The target was an Immunity protein 63 domain-containing protein from Paenibacillus, or possibly one domain of it.

Target sequence: MIYHANQIIEKITTLLQKTTIYDQQHHMKWVRAPFFDQEPFELSPYVQITDEGYVLQMYERNVQMLNKLTTDVDDVVYWILEDTIQLILHTDRLQRQQDSSYTARDEISIEEQANQAFSEIGGIYEQWHHQHRRSTLETP

Starting nanobody, numbered sequentially along the chain: EVQLVESGGGLVQAGGSLRLFCAASGFTVRTSLTAWLRQAPGKRREWVALIYPDGDTDYADSVKDRFTISRDNAKNTVSLQMNSLKPEDTAIYFCARLVMRQLDLWGQGTQVTVSS

Modelled complex:
């Protein structure tokens, strides 16, 4: 069964809402971008939904770096979770560095914060995160 | 090779304006998350402005309504228009790209000095 983009987005945002790092009003646009942006973002997920499944695409300077078909919606969900969590964490760290109050969270590595976010999500996505499955998915 | 090069810094009187430029090579600014940061002498590097791939922008409270980040896709540059400059805006200004899978890319910086 092939899901519509909005069904996949709803699953992803439900999972992200379990985490302490996610803000729907601020971050939902990043969950939607892989499905609806017409121009490829540099090294960001792009997903084309077809009758045959989900085509995982990634570009750098208009050169296609990835063009891989999967019928497993969990590959799509996982891939976008990894990307969105990294973007949230990197932008949050950047923005917090101007704050005069320094907290213990500011000393925690991006990797540790990502591990925590995936532990809050749980299930196969946590397992796949610890297996570093993102690198496997992004191998042509 | 990927590279960011800042320009447009200089000396300006308080209340004046400057426009900084960030030229990118080896990648496209239109599809990248680009930031301006600054570091004053003896201070931590602080965030100033972000421009997202979709064109949305965010600003630090200290510069909001005075600074404007923008992007020129044809020239592959990101700019920072700085108006109503204050002595506390004196800093080295850097542009940076956030790469979601890899290291942050930084330029060498451009000095902005605002005299009272």
């Amino acid at each position: 069964m092939i899901y519509h983009a909005n069904q996949i987005i709803e699953k992803i945002t439900t999972l992200l809402q379990k985490t302490t790092i996610y803000d729907q009003q601020h971050h939902m646009k990043w969950v939607r971008a892989p499905f609806f942006d017409q121009e490829p973002f540099e090294l960001s997920p792009y997903v084309q939904i077809t009758d045959e499944g989900y085509v995982l695409q990634m570009y750098e300077r208009n050169v296609q770096m990835l063009n891989k078909l999967t019928t497993d919606v969990d590959d799509v969900v996982y891939w976008i979770l990894e990307d969105t969590i990294q973007l949230i964490l990197h932008t949050d760290r950047l923005q917090r560095q101007q704050d005069s109050s320094y907290t213990a969270r500011d000393e925690i590595s991006i990797e540790e914060q990502a591990n925590q976010a995936f532990s809050e999500i749980g299930g196969i996505y946590e397992q796949w995160h610890h297996q570093h499955r993102r690198s496997t998915l992004e191998t042509p | 090779e990927v590279q960011l090069v800042e320009s447009g810094g200089g000396l300006v009187q308080a209340g004046g304006s400057l426009r900084l430029f960030c030229a990118a090579s080896g990648f496209t600014v239109r599809t990248s998350l680009t930031a301006w940061l600054r570091q004053a002498p003896g201070k931590r590097r602080e965030w100033v402005a972000l421009i997202y791939p979709d064109g949305d922008t965010d600003y630090a409270d200290s510069v909001k309504d005075r600074f404007t980040i923008s992007r020129d896709n044809a020239k592959n540059t990101v700019s920072l228009q700085m108006n109503s400059l204050k002595p506390e805006d004196t800093a080295i200004y850097f542009c940076a790209r956030l790469v979601m899978r890899q290291l942050d890319l930084w330029g060498q910086g451009t000095q902005v000095t605002v005299s009272s």

All structures and binding outcomes described here were predicted by computer, not measured.

Round 1 applied L50Y+L98D to the starting design and gave a poorer predicted binder. Originally, L50 in CDR2 had rested against the target's L94 and Q95, and L98 in CDR3 against its H90 and T91, all helical residues. The variant could not be placed reliably on the target. Either a bulky ring or a partly buried charge might have disturbed this surface, but the round could not separate the two.

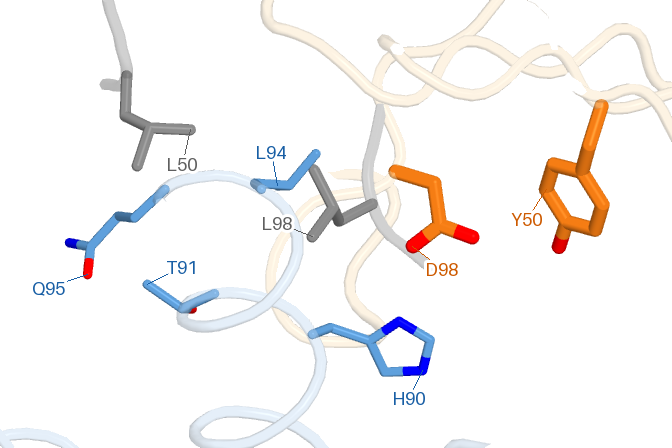
L50Y+L98D beside target residues H90, T91, L94 and Q95, with old side chains in gray, new ones in orange and the target's residues in blue. Each close-up shows one of several predicted models, with close polar atoms joined by dashes; the description keeps to bonds found in a majority of the models.

In round 2, M100V in CDR3 was expected to help. The methionine had touched the target's L87, whereas the valine lay against Q86. In the nanobody framework, A60 also came to rest on the target's Q98, and D61 gained a backbone hydrogen bond to it. The shorter side chain may have let the whole nanobody settle more closely. This variant became the best design so far.

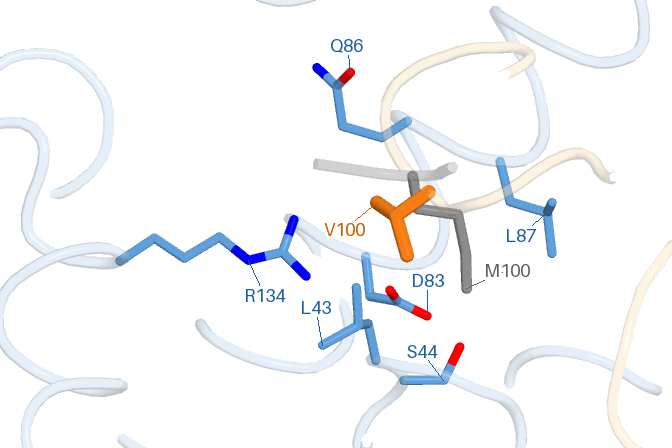
M100V among target residues including D83, Q86 and L87.

Round 3 tried T31Y in CDR1, which was expected to hurt. The threonine had nestled against P40 and F41 in a target loop and formed a backbone-to-backbone hydrogen bond with E42. Tyrosine touched E39 and P40 but lost that bond, and the nanobody's W47, A60 and D61 all lost contact with the target's Q98. The ring probably held the two backbones apart, so T31 stayed.

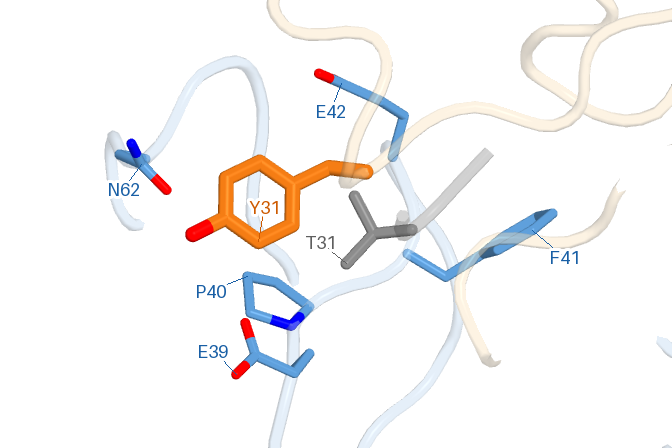
T31Y next to target residues E39, P40, F41 and E42.

D56E, in round 4, made a poorer predicted binder and was dropped. Both acids at this CDR2 position formed a salt bridge with the target's K29. With glutamate, the nanobody's V100 picked up a contact with the target's D83, but the framework again lost its hold on the target's Q98. Keeping the salt bridge with a longer side chain may have shifted the nanobody's seating.

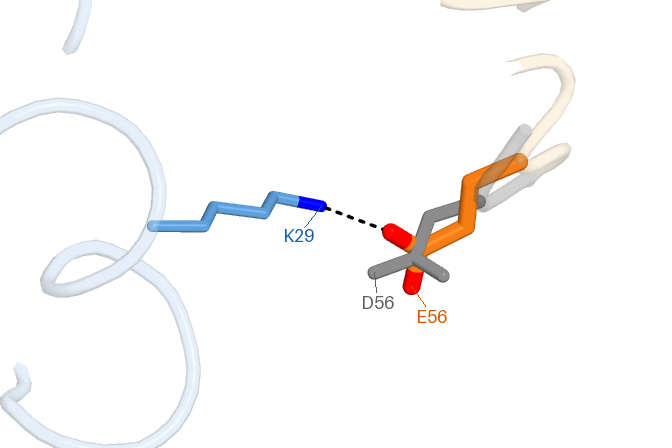
D56E and the target's K29.

Round 5 combined L33Y+P53S, and the result was a much poorer predicted binder. L33 in CDR1 had leaned on the target's L87, and P53 in CDR2 on its F41. No dependable bound structure emerged for the variant. Both changes brought a hydroxyl to a hydrophobic contact, and serine also removed proline's rigidity, but neither could be blamed alone.

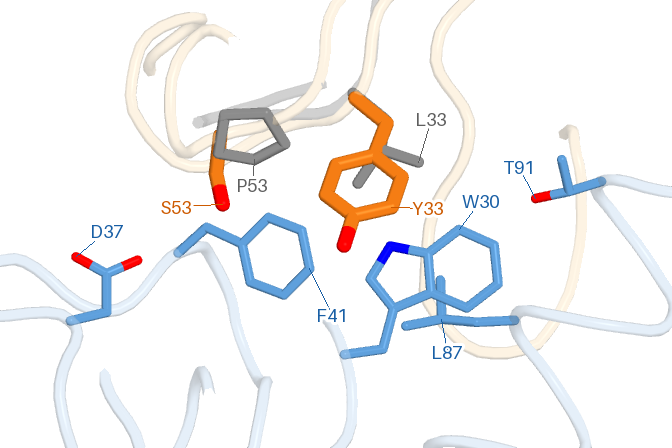
L33Y+P53S with nearby target residues, including W30, F41 and L87.

The pair in round 6, R30K+L98S, was expected to hurt badly. R30 in CDR1 had lain along the target's E39 and formed a salt bridge with it, while L98 had pressed against the target's H90. The variant's position on the target was uncertain. Lysine kept the charge but lacked arginine's broad hydrogen-bonding end, and serine gave up most of leucine's nonpolar surface. Either could have contributed.

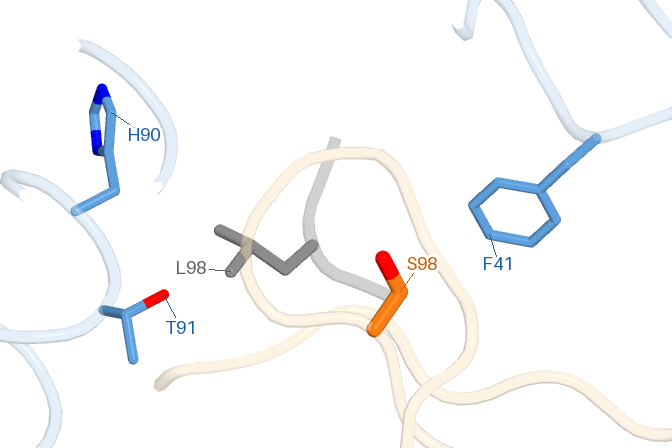
L98S near target residues F41, H90 and T91.

Round 7 tested L98V alone, and it too gave a far poorer predicted binder. Where leucine had reached the target's H90, the valine variant yielded no trustworthy complex. Valine is hydrophobic, but it is shorter and branches closer to the backbone. The position therefore seemed to need leucine's reach and shape, which also fitted the results with the shorter aspartate and serine.

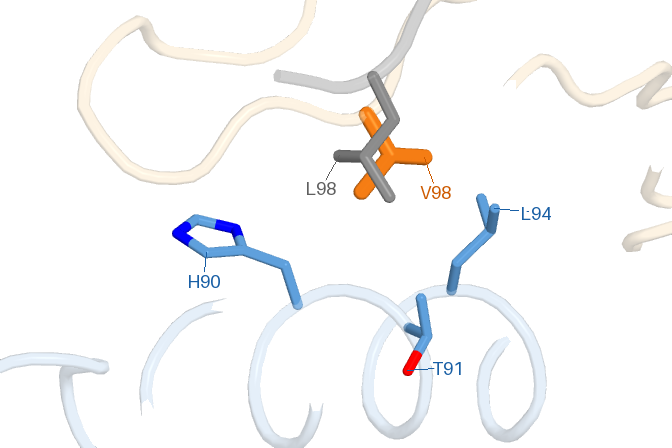
L98V alongside target residues H90, T91 and L94.

In round 8, D58G was expected to hurt greatly. This CDR2 aspartate had accepted a hydrogen bond from the target's Q95, and without it the binding arrangement could not be predicted with confidence. Glycine removed that polar partner and may also have loosened the nanobody's backbone. The best design so far still carried only M100V.

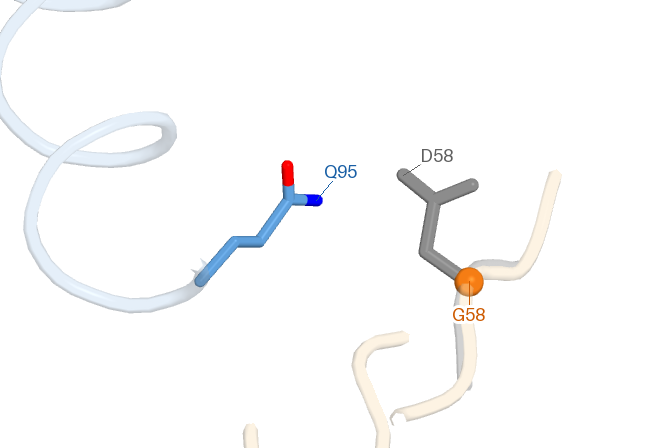
D58G and the target's Q95.

Round 9 introduced L33F and produced a better predicted binder. Leucine had touched only the target's L87, while phenylalanine reached both L87 and F41. The larger, wholly nonpolar ring appeared to fill the space between a target helix and the neighbouring loop. The change was carried forward.

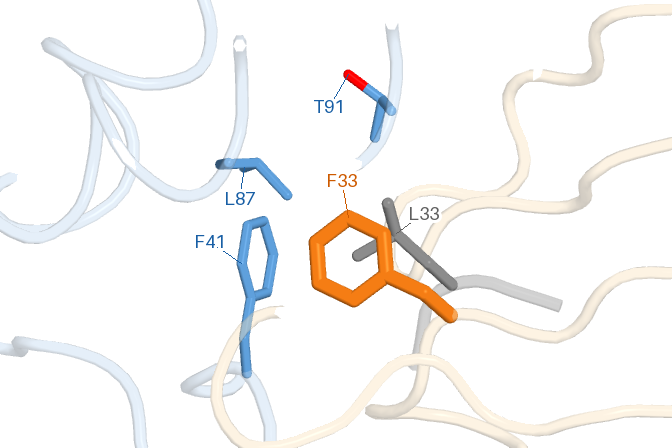
L33F among target residues F41, L87 and T91.

G26H+R101H followed in round 10 and was expected to help. At position 26 in CDR1, glycine and histidine both only grazed the target's R61. In CDR3, R101 had formed a salt bridge with the target's D83 and a hydrogen bond with S44, but it also sat close to the target's positively charged R134. H101 hydrogen-bonded to D83 and kept the contacts with Q86, L87 and H90, including a backbone hydrogen bond to H90. As histidine is mostly neutral, relief from repulsion was a plausible explanation, although the two changes were not tested separately here. Both joined the best design so far.

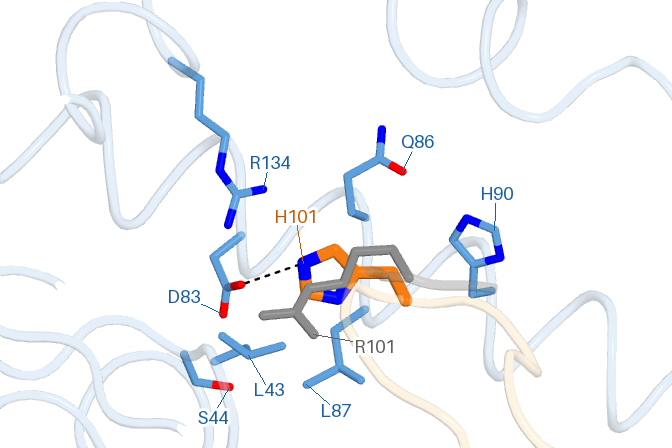
R101H surrounded by target residues including D83, Q86, L87, H90 and R134.

Round 11, F33Y+Q102M, yielded a much poorer predicted binder. Y33 kept phenylalanine's contacts with the target's F41 and L87 and added W30, while position 102 in CDR3 merely brushed the target's H90 before and after. The nanobody's T31 gained a contact with F41, but its W47 lost a backbone hydrogen bond with the target's Q97, L50 left L94, and Y52 lost its hydrogen bond to Q95. The added hydroxyl may have pushed the nanobody out of position, though an effect of M102 could not be excluded.

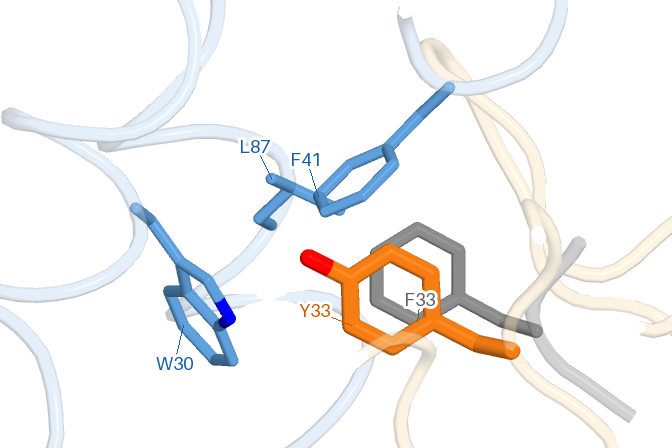
F33Y with target residues W30, F41 and L87.

With F27Y in round 12, predicted binding was about the same. Either ring at this CDR1 position rested on the target's R61, and the hydroxyl found no new partner. Elsewhere, the nanobody's F33 lost contact with the target's F41, and V99 with L43. The contacts did not explain why these losses made so little difference. F27 was retained.

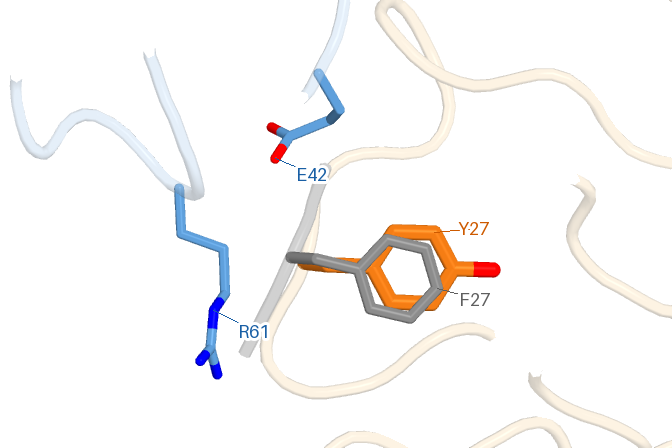
F27Y near target residues E42 and R61.

Round 13 made three CDR1 changes, R30H+T31Y+F33W, which together were expected to hurt severely. Beforehand, R30 had paired with the target's E39, T31 had touched E39 and bonded to the backbone of E42, and F33 had bridged F41 and L87. No reliable complex was obtained afterwards. Weakening the charge pair while enlarging two side chains probably spoiled the fit to the target loop. Only T31Y had been tried alone, and it had been unfavourable then too.

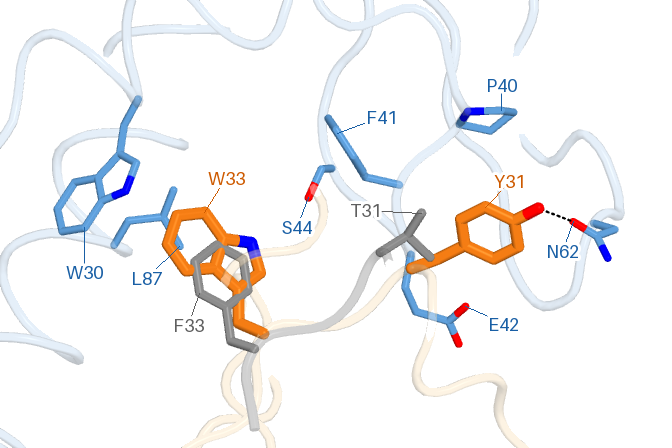
T31Y and F33W with target residues including P40, F41, E42 and L87.

In round 14, T31I+F33R likewise gave a far poorer predicted binder. The variant had no convincing placement, so it was unclear what became of the contacts from T31 to the target's E39 and E42, or from F33 to its F41 and L87. Isoleucine replaced a small polar group with extra bulk, and arginine brought a charge to a hydrophobic patch. Both were plausible causes.

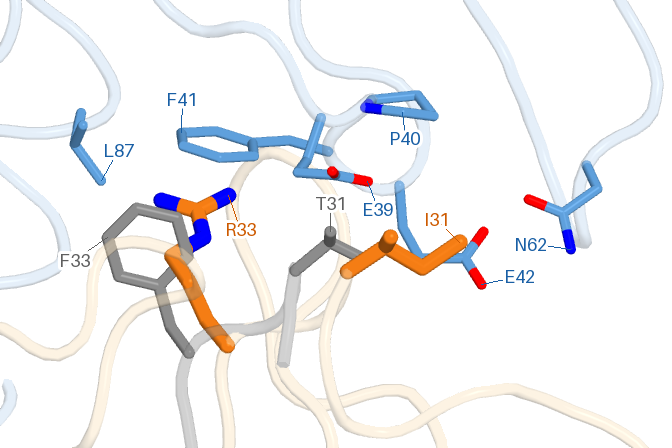
T31I+F33R beside target residues including E39, F41, E42 and L87.

Round 15 brought in T28Y+D54G+V100S, and the outcome was a better predicted binder. In CDR1, T28 had hardly reached the target's E42, whereas Y28 lay against R61 and N62 and hydrogen-bonded to N62. In CDR2, D54 gave up a salt bridge with the target's K29, and glycine made no lasting contact. V100 had by then been resting on the target's L43, while S100 fitted against D83 and L87 and hydrogen-bonded to D83 and R134. The nanobody's R30 also gained close contact with the target's E39, and R97 formed a salt bridge with E60. The gains presumably outweighed the lost charge pair, but no single change could be credited. All three were kept.

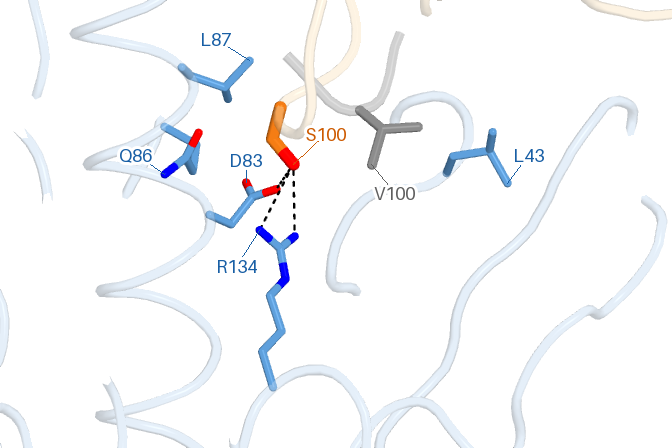
V100S among target residues L43, D83, Q86, L87 and R134.

Round 16 restored arginine with H101R, which was expected to hurt considerably. Histidine had lain against the target's R134. Arginine kept the backbone hydrogen bond to the target's H90 and gained a salt bridge with E138, but it again placed a positive charge beside R134. This single change supported the reading of round 10 that avoiding the repulsion mattered more than making a salt bridge. H101 stayed.

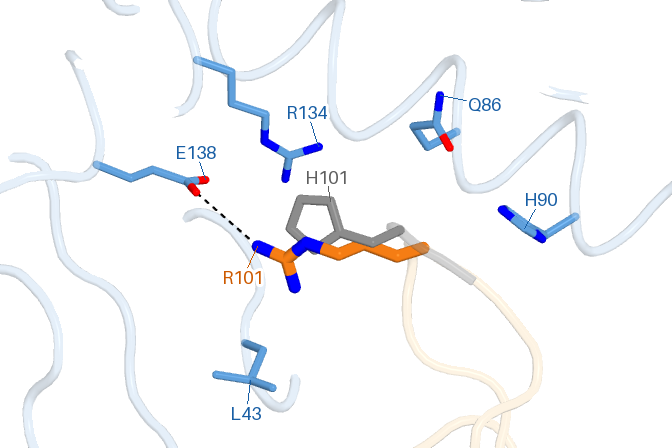
H101R with target residues including H90, R134 and E138.

The best design overall came from round 15 and carried G26H+T28Y+L33F+D54G+M100S+R101H relative to the start. It was a far better predicted binder than the starting nanobody, and its interface was modelled with confidence.

Final sequence: EVQLVESGGGLVQAGGSLRLFCAASHFYVRTSFTAWLRQAPGKRREWVALIYPGGDTDYADSVKDRFTISRDNAKNTVSLQMNSLKPEDTAIYFCARLVSHQLDLWGQGTQVTVSS

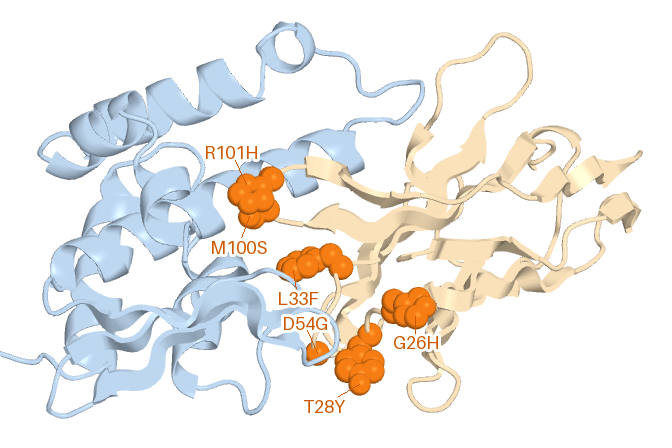
The whole final complex, with the target in pale blue, the nanobody in pale orange and the side chains that differ from the start as orange spheres.

Taken together, the predictions favored a nanobody that covered the target's helical surface from D83 to Q95 while gripping the loop from E39 to L43. The hydrophobic contacts were best served by phenylalanine at nanobody position 33, against the target's W30, F41 and L87, and by leucine at 98, against H90. The nanobody's P53 on the target's F41, and its L37, W47 and L50 on L94, completed this surface.

Around it, the predictions favored compact polar side chains on the nanobody: threonine at 31 for a close approach to the target's E42, aspartate at 56 for K29, aspartate at 58 for Q95, and histidine at 101 beside R134. The best design also used S100 to link the target's D83 and R134, Y28 to reach R61 and N62, and R30 and R97 to pair with E39 and E60, though none of these was tested alone.

The predictions argued against shortening L98, removing the D58 side chain, lengthening D56, adding bulk at 31 or placing a positive charge at 101. Tyrosine, tryptophan and arginine at 33 appeared only in much poorer predicted binders, always alongside other changes. Several poorer variants also lost framework contacts with the target's Q97 or Q98, suggesting that a local change should leave that distant edge of the interface in place.